The binder covered a surface of the target that ran from the strands near its N-terminus, across a helix rich in lysine, to a strand and loop bearing aromatic side chains. The target was a YbeY/UPF0054 family metalloprotein from Peronosporaceae, possibly a single domain of it, and the binder was a nanobody, numbered here sequentially along its chain. None of these binders was made or assayed, so every structure and outcome was computed.

Target sequence: MVQVSKALAGTRAALSPRALLKLQAQVQAMVRCLNCPGGPWDVGVMLTTDDHVQKLNRKFRKKDKPTDTLSFPFHKVRAPGRFPRVKTKEERYLGDIYISPAYVRRQCEDPELEEVTTLEERLPVLMAHGLCHLMG

Starting nanobody: EVQLVESGGGLVQPGGSLRLSCTTSTSISSIDIMGWYRQAPGKQRELVASIIDDDITMYADSMKGRFTISRDNARNTVFLEMNNLTTEDTAVYYCNARVISEDDSIDRYWGQGTQVTVSS

Structure prediction before any mutation:
């Protein structure tokens, strides 16, 4: 499920309701394509602030700066692309992905980039990348 | 293992206020992220608010600034203050704790939930 911080509302990092609906559908489709055993699996995707991501990055990665994305797997990976056997619906959870849309927008606006992309184009790519990290 | 016990739910009139409490079985300072989620009938569980330590908060956009998360480390308790409640806030409210390991894996713990009903 994609969750959005209220601190993004009215900022240059805000997404329209239509863009959020599309992004939620894209994430759900990506998870379904993984052919997860035992029924639908879920993932926590949090669109949040530079400050929130920076706090996580400082606390858990020892880097006191924002970044575009951080991923925290729920299960230990036995082998890349393999899902663990789980007992309950609540355990059908891949983990958490934290994204700063403000950081991503600044990346999109970098004049040194050879390719110009929008925030809406880049977010699904980052989410797919984050899902790969949750999988090992 | 972390055990979480919610309290403070109940029946309240529209426009009213309610304060939820969640007490942890372990020192709250050993929990990396505390949060409140809710699940209305027929809907998926959604984030309401989360807090890292007592410093960085995240509120879901859908809450429209009506809710405040806070924590009391001495009492091992996290709170959700809810104001200007509407019938759309009727749900079971769950406390959540996340503990992140040195290998960057995350453990997740849920309470049993407390019912909030907003009705005339």
């Amino acid at each position: 499920m994609v969750q959005v911080s209220k601190a993004l509302a009215g900022t240059r990092a805000a997404l329209s309701p239509r863009a959020l609906l599309k992004l939620q559908a894209q994430v759900q489709a990506m998870v379904r394509c993984l052919n997860c055993p035992g029924g639908p699996w879920d993932v926590g995707v949090m669109l949040t602030t530079d400050d929130h991501v920076q706090k996580l990055n400082r606390k858990f990665r020892k880097k006191d700066k924002p970044t575009d994305t951080l991923s925290f797997p729920f299960h230990k990976v036995r082998a890349p692309g393999r899902f663990p056997r789980v007992k309950t619906k609540e355990e059908r959870y891949l983990g958490d992905i934290y994204i700063s849309p403000a950081y991503v927008r600044r990346q999109c606006e970098d004049p040194e980039l050879e390719e110009v992309t929008t925030l809406e184009e880049r977010l699904p790519v980052l989410m797919a990348h984050g899902l790969c990290h949750l999988m090992g | 293992e972390v055990q979480l016990v919610e309290s403070g739910g109940g029946l309240v009139q529209p426009g009213g206020s309610l304060r939820l409490s969640c007490t942890t079985s372990t020192s709250i300072s050993s929990i990396d992220i505390m949060g409140w989620y809710r699940q209305a009938p027929g809907k998926q569980r959604e984030l309401v608010a989360s807090i890292i330590d007592d410093d960085i908060t995240m509120y879901a956009d859908s809450m429209k600034g009506r809710f405040t998360i806070s924590r009391d480390n001495a009492r091992n308790t996290v709170f959700l203050e809810m104001n200007n409640l509407t019938t759309e806030d009727t749900a079971v409210y769950y406390c959540n704790a996340r503990v992140i390991s040195e290998d960057d894996s995350i453990d997740r713990y849920w309470g049993q939930g407390t019912q909030v009903t907003v009705s005339s």

The first mutant changed Arg108 to Phe in the binder's CDR3. The arginine lay against target Phe74 and Tyr93 and hydrogen-bonded to the backbone of Glu90. The variant was predicted to engage the target far less strongly than the starting design, and it could not be placed reliably. A ring might suit the aromatic neighbours, but it could not supply the hydrogen bond.

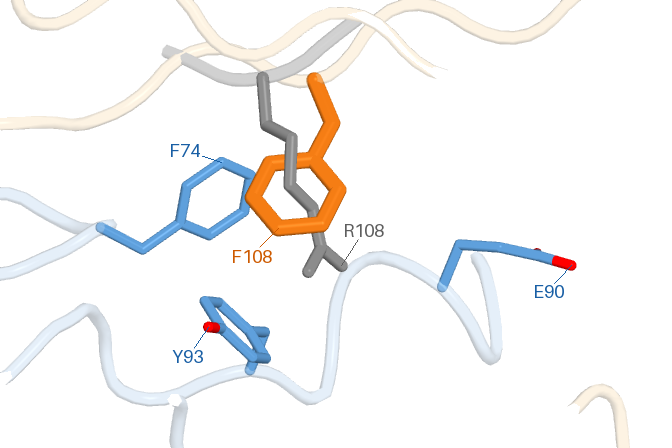
Arg108 to Phe near target Phe74, Glu90 and Tyr93, with the old side chain gray, the new one orange and target residues blue. These views use one predicted model apiece and draw its polar contacts as dashes; only those that persist from model to model count as bonds in the text.

Met58, in CDR2, rested on target Ser5, Met46 and His52. With Met58 changed to His, affinity was predicted to fall. The binding position became uncertain, perhaps because a rigid, polar ring fitted poorly where a flexible, nonpolar chain had been.

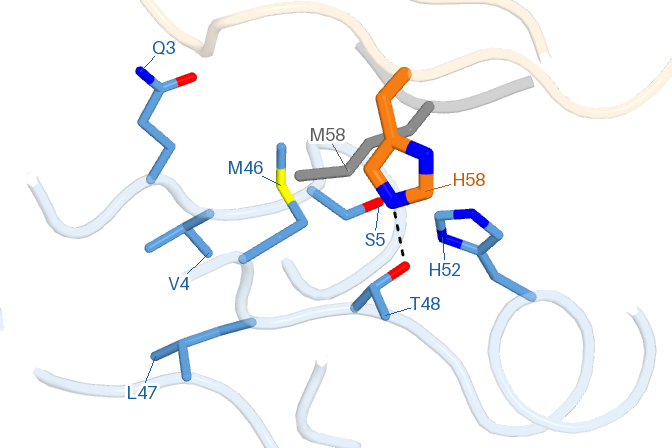
Met58 to His near target Ser5, Met46 and His52.

The next mutant combined Asp55 to Gln, Ile100 to Thr and Asp104 to Lys. The aspartates formed salt bridges with target Lys55 and Arg61, respectively, and the isoleucine touched Phe60 and Phe72. Binding was expected to be much weaker, and no dependable complex emerged. Lost negative charge or lost hydrophobic surface could have been responsible, but the mutations could not be judged separately.

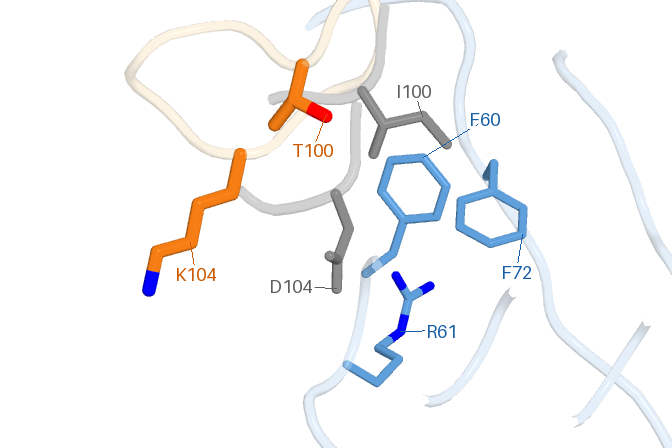
Asp104 to Lys and Ile100 to Thr near target Phe60, Arg61 and Phe72.

Asp53 to Ser replaced a CDR2 residue that formed salt bridges with target Lys55 and Lys59. This variant engaged the target less strongly in the prediction. Serine only grazed the lysines, suggesting that this positive stretch of helix preferred an acidic partner.

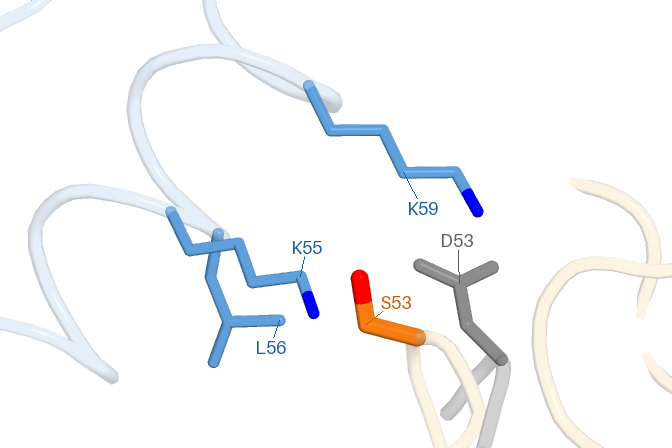
Asp53 to Ser near target Lys55 and Lys59, with the old binder laid onto the new pose.

Ile52 to Pro, Ile100 to Leu and Ser105 to Tyr came together. Ile52 touched target His52, Lys55 and Leu56, Ile100 touched Phe60 and Phe72, and Ser105 just reached Pro73. Predicted affinity rose, and this became the best design so far, with all three mutations carried forward. The binder shifted: Pro52 kept only target His52, Leu100 retained the phenylalanines, and Tyr105 spread over Pro73, His75 and Lys76. Binder Ile33 also gained target Tyr98, while Asp53 lost Lys59. The tyrosine's broad contact plausibly helped, although no mutation was isolated.

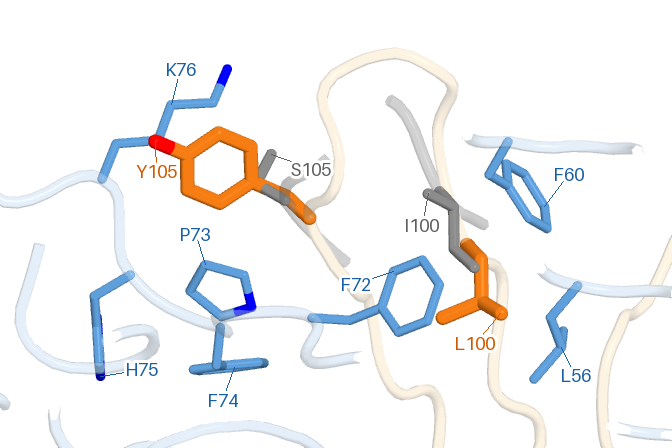
Ser105 to Tyr and Ile100 to Leu near target Phe60, Phe72, Pro73, His75 and Lys76.

On this background came Pro52 to Leu, Met58 to Glu and Leu100 to Phe. Pro52 touched target His52, Leu100 the phenylalanine pair, and Met58 now Gln3, Val4, Ser5, Met46 and Thr48. Binding was expected to be weaker than that of the best design so far. In a shifted pose, Leu52 reached target Leu56 and Phe60, Phe100 kept the pair, and Glu58 hydrogen-bonded to Ser5 and His52. These contacts apparently did not repay the loss of the methionine's fit and of contacts elsewhere.

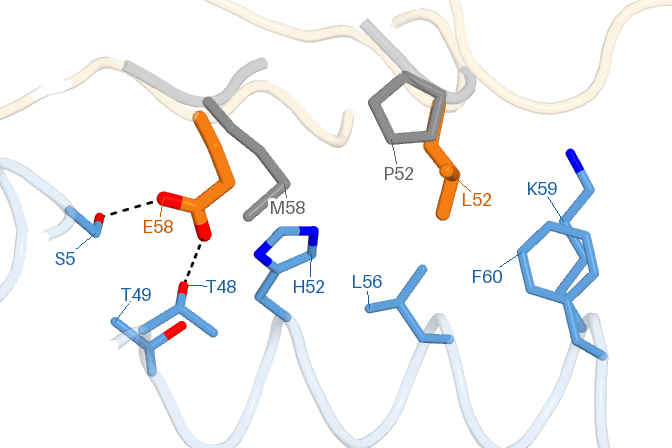
Met58 to Glu and Pro52 to Leu near target Ser5, His52, Leu56 and Phe60, with the old binder laid onto the new pose.

Met58 to Glu was then made alone, replacing the side chain that lay across the target's strands. The modelled variant engaged the target far less strongly. Glutamate made only glancing contact, and the backbone hydrogen bonds from binder Thr57 to target Lys6 and from binder Tyr59 to target Val4 disappeared. Methionine probably anchored this pairing of backbones in a way that a charged group could not.

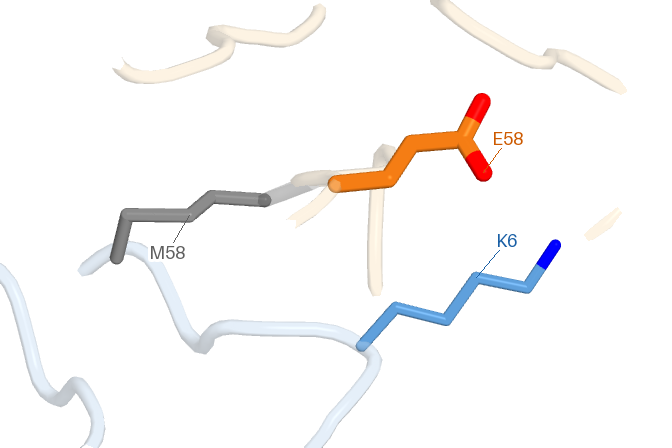
Met58 to Glu near target Lys6, with the old binder laid onto the new pose.

Ile106, in CDR3, sat against target Phe72, Phe74 and Asp96 and shared a backbone hydrogen bond with Pro73. With Ile106 changed to Phe, predicted affinity fell steeply. The binder shifted, the ring touched Phe60 and Phe72, and the hydrogen bond was lost. The site seemed too tight for an aromatic ring.

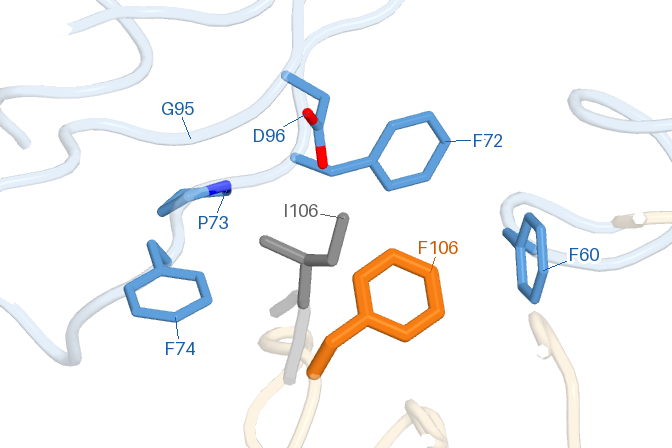
Ile106 to Phe near target Phe60, Phe72, Pro73, Phe74 and Asp96.

Leu100 to Ala shortened the side chain touching target Phe60 and Phe72. Binding was expected to be much weaker, and the binder's placement was unreliable. A methyl group was probably too small to cover these rings.

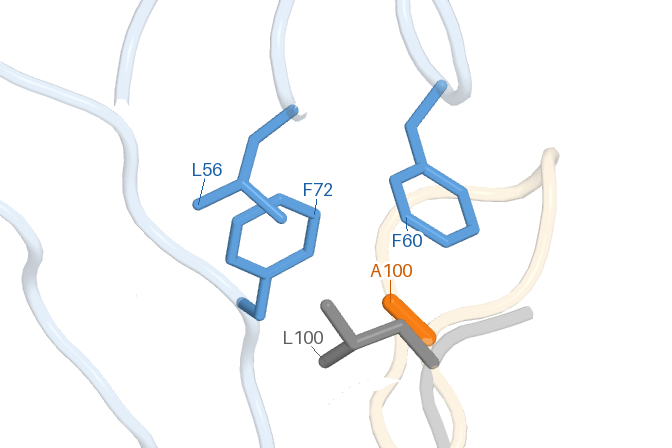
Leu100 to Ala near target Leu56, Phe60 and Phe72.

Leu100 to Phe enlarged the same side chain beside the same rings. This variant was predicted to engage the target about as strongly as the best design so far, and leucine was retained. Phenylalanine additionally reached target Leu56 and Tyr98, so the site apparently accepted extra bulk without rewarding it.

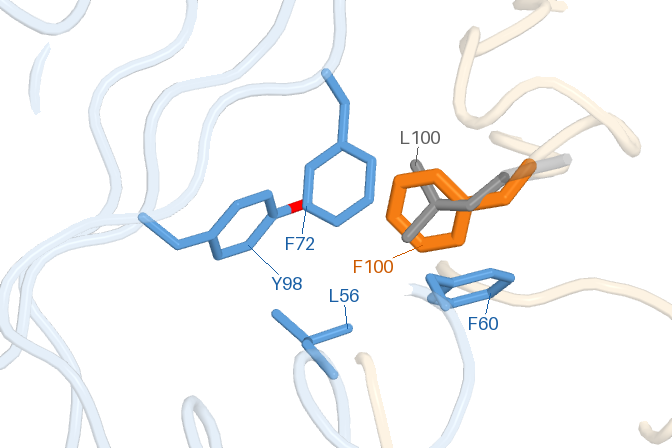
Leu100 to Phe near target Leu56, Phe60, Phe72 and Tyr98.

Another mutant combined Met58 to Glu, Tyr105 to Thr and Ile106 to Phe, altering the contact with the target's strands and those along Phe72 to Lys76. Computed affinity dropped sharply, and no trustworthy arrangement was found. The mutations at 58 and 106 had each been damaging alone, so little could be learned about threonine.

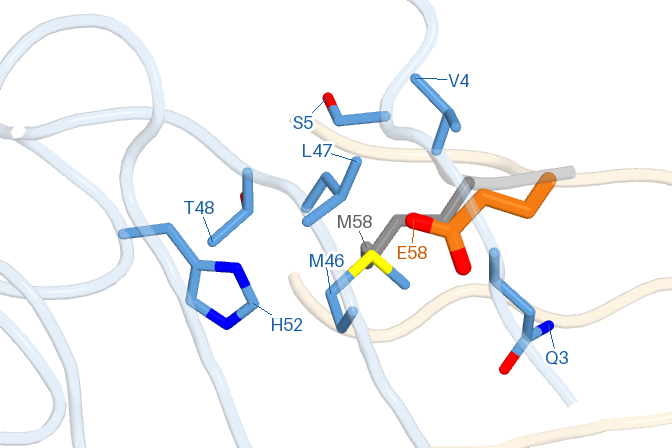
Met58 to Glu near target Gln3, Val4, Ser5, Met46 and Thr48.

Asp104 to Gly removed a CDR3 side chain that lay against target Arg61 and formed a salt bridge with it. Binding was expected to be stronger, and this became the best design so far. Glycine itself made little contact, but binder Asp103 gained a salt bridge with target Lys76, Ile106 reached Gly95, and the Val48 backbone hydrogen-bonded to Gln3. Glycine's flexibility may have let the loop settle more favorably, outweighing the lost salt bridge and the loss of binder Arg108's contact with target Phe74.

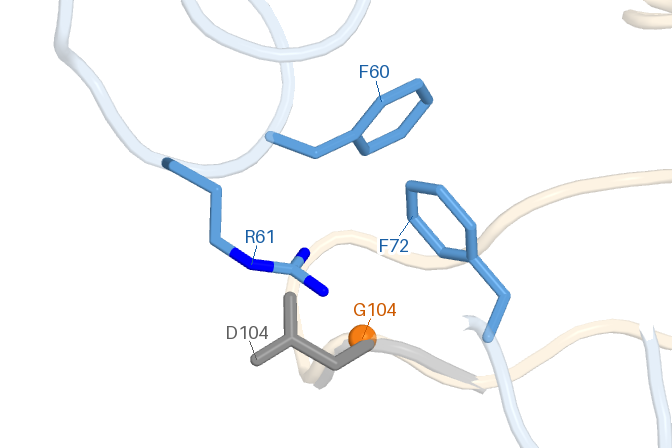
Asp104 to Gly near target Phe60, Arg61 and Phe72.

With Gly104 carried forward, Met58 to Glu again replaced the contact with target Gln3 to Ser5, Met46 and Thr48. The variant was predicted to engage the target less strongly. Glutamate merely brushed the strand, and despite new contacts from CDR3, binder Asp32 lost target Lys59 and Pro52 lost His52. A charge again appeared ill suited here.

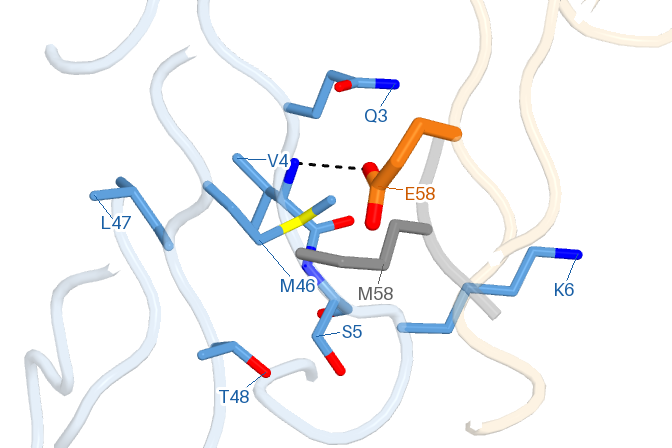
Met58 to Glu near target Gln3, Val4, Ser5, Met46 and Thr48.

Ile106 to Phe was also repeated, where isoleucine now touched target Phe72, Phe74, Gly95 and Asp96 and bonded to the Pro73 backbone. Predicted affinity fell greatly. The ring kept only Phe72 and the hydrogen bond vanished, suggesting that a more flexible loop had not made room for it.

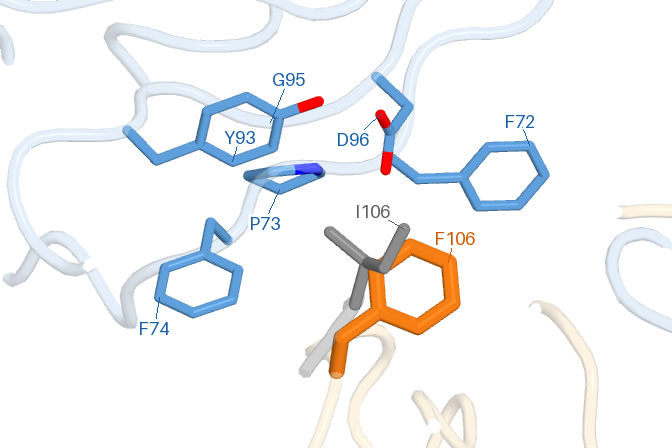
Ile106 to Phe near target Phe72, Pro73, Phe74, Gly95 and Asp96.

Tyr105 to Asn replaced the ring lying over target Pro73, His75 and Lys76. Binding was expected to be weaker. Asparagine hydrogen-bonded to the backbone of Pro73 and His75 and still touched Lys76, but these polar contacts seemed to be worth less than the ring's broad surface.

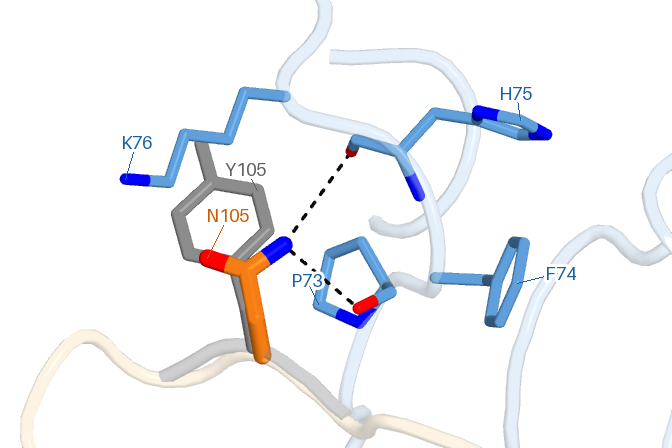
Tyr105 to Asn near target Pro73, His75 and Lys76.

Thr57 to Pro was combined with Met58 to Glu and Ile106 to Phe. Thr57 shared a backbone hydrogen bond with target Lys6, while Met58 lay on the strands and Ile106 by Phe72 and Phe74. The variant engaged the target far less strongly in the prediction and could not be positioned with confidence. Proline lacks a backbone NH and may have disturbed the pairing, but its companions were sufficient to explain the result.

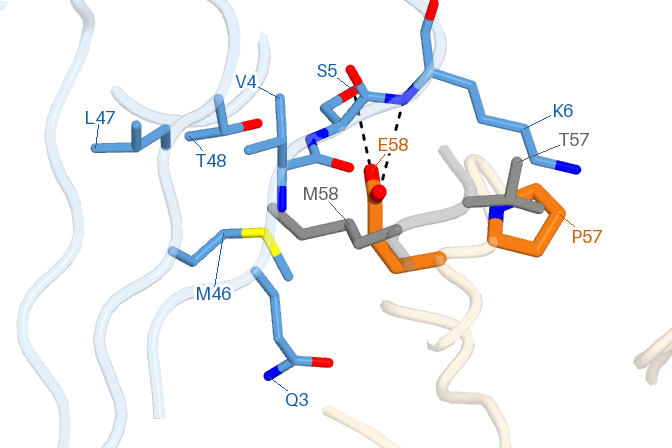
Met58 to Glu and Thr57 to Pro near target Val4, Ser5, Lys6 and Met46.

Thr57 to Val changed only the residue bonded to the target Lys6 backbone. Predicted affinity held steady, and threonine was retained. Valine preserved the bond and added side-chain contact with Lys6, suggesting that the hydroxyl mattered little.

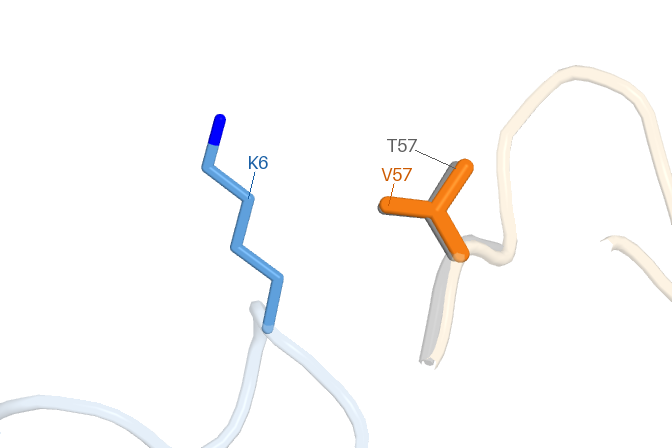
Thr57 to Val near target Lys6.

The best design overall carried Ile52 to Pro, Ile100 to Leu, Asp104 to Gly and Ser105 to Tyr. Its interface was modelled with confidence, and it was predicted to bind far better than the starting nanobody.

Final nanobody: EVQLVESGGGLVQPGGSLRLSCTTSTSISSIDIMGWYRQAPGKQRELVASIPDDDITMYADSMKGRFTISRDNARNTVFLEMNNLTTEDTAVYYCNARVLSEDGYIDRYWGQGTQVTVSS

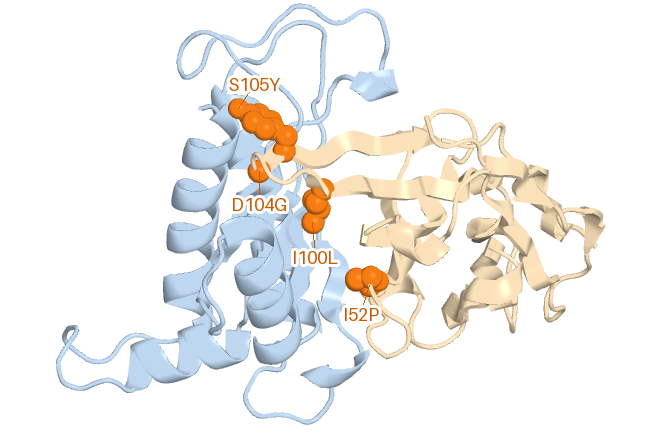
The whole final complex, with the target pale blue, the binder pale orange and side chains that differ from the start as orange spheres.

The predictions favored a binder that held this target at two hydrophobic sites. On the target's N-terminal strand and Met46, they favored methionine at binder position 58, flanked by backbone hydrogen bonds from positions 57 and 59. Around target Phe60, Phe72 and Phe74, they favored a large nonpolar residue at 100, either leucine or phenylalanine, and isoleucine at 106. Tyrosine at 105 covered the adjoining target loop, and glycine served better than aspartate at 104. Around these sites, the predictions favored aspartate at 53, facing target Lys55, and arginine at 108, near target Glu90 and Asp42. They disfavored histidine or glutamate at 58, serine at 53, alanine at 100, asparagine at 105 and phenylalanine at 106 or 108.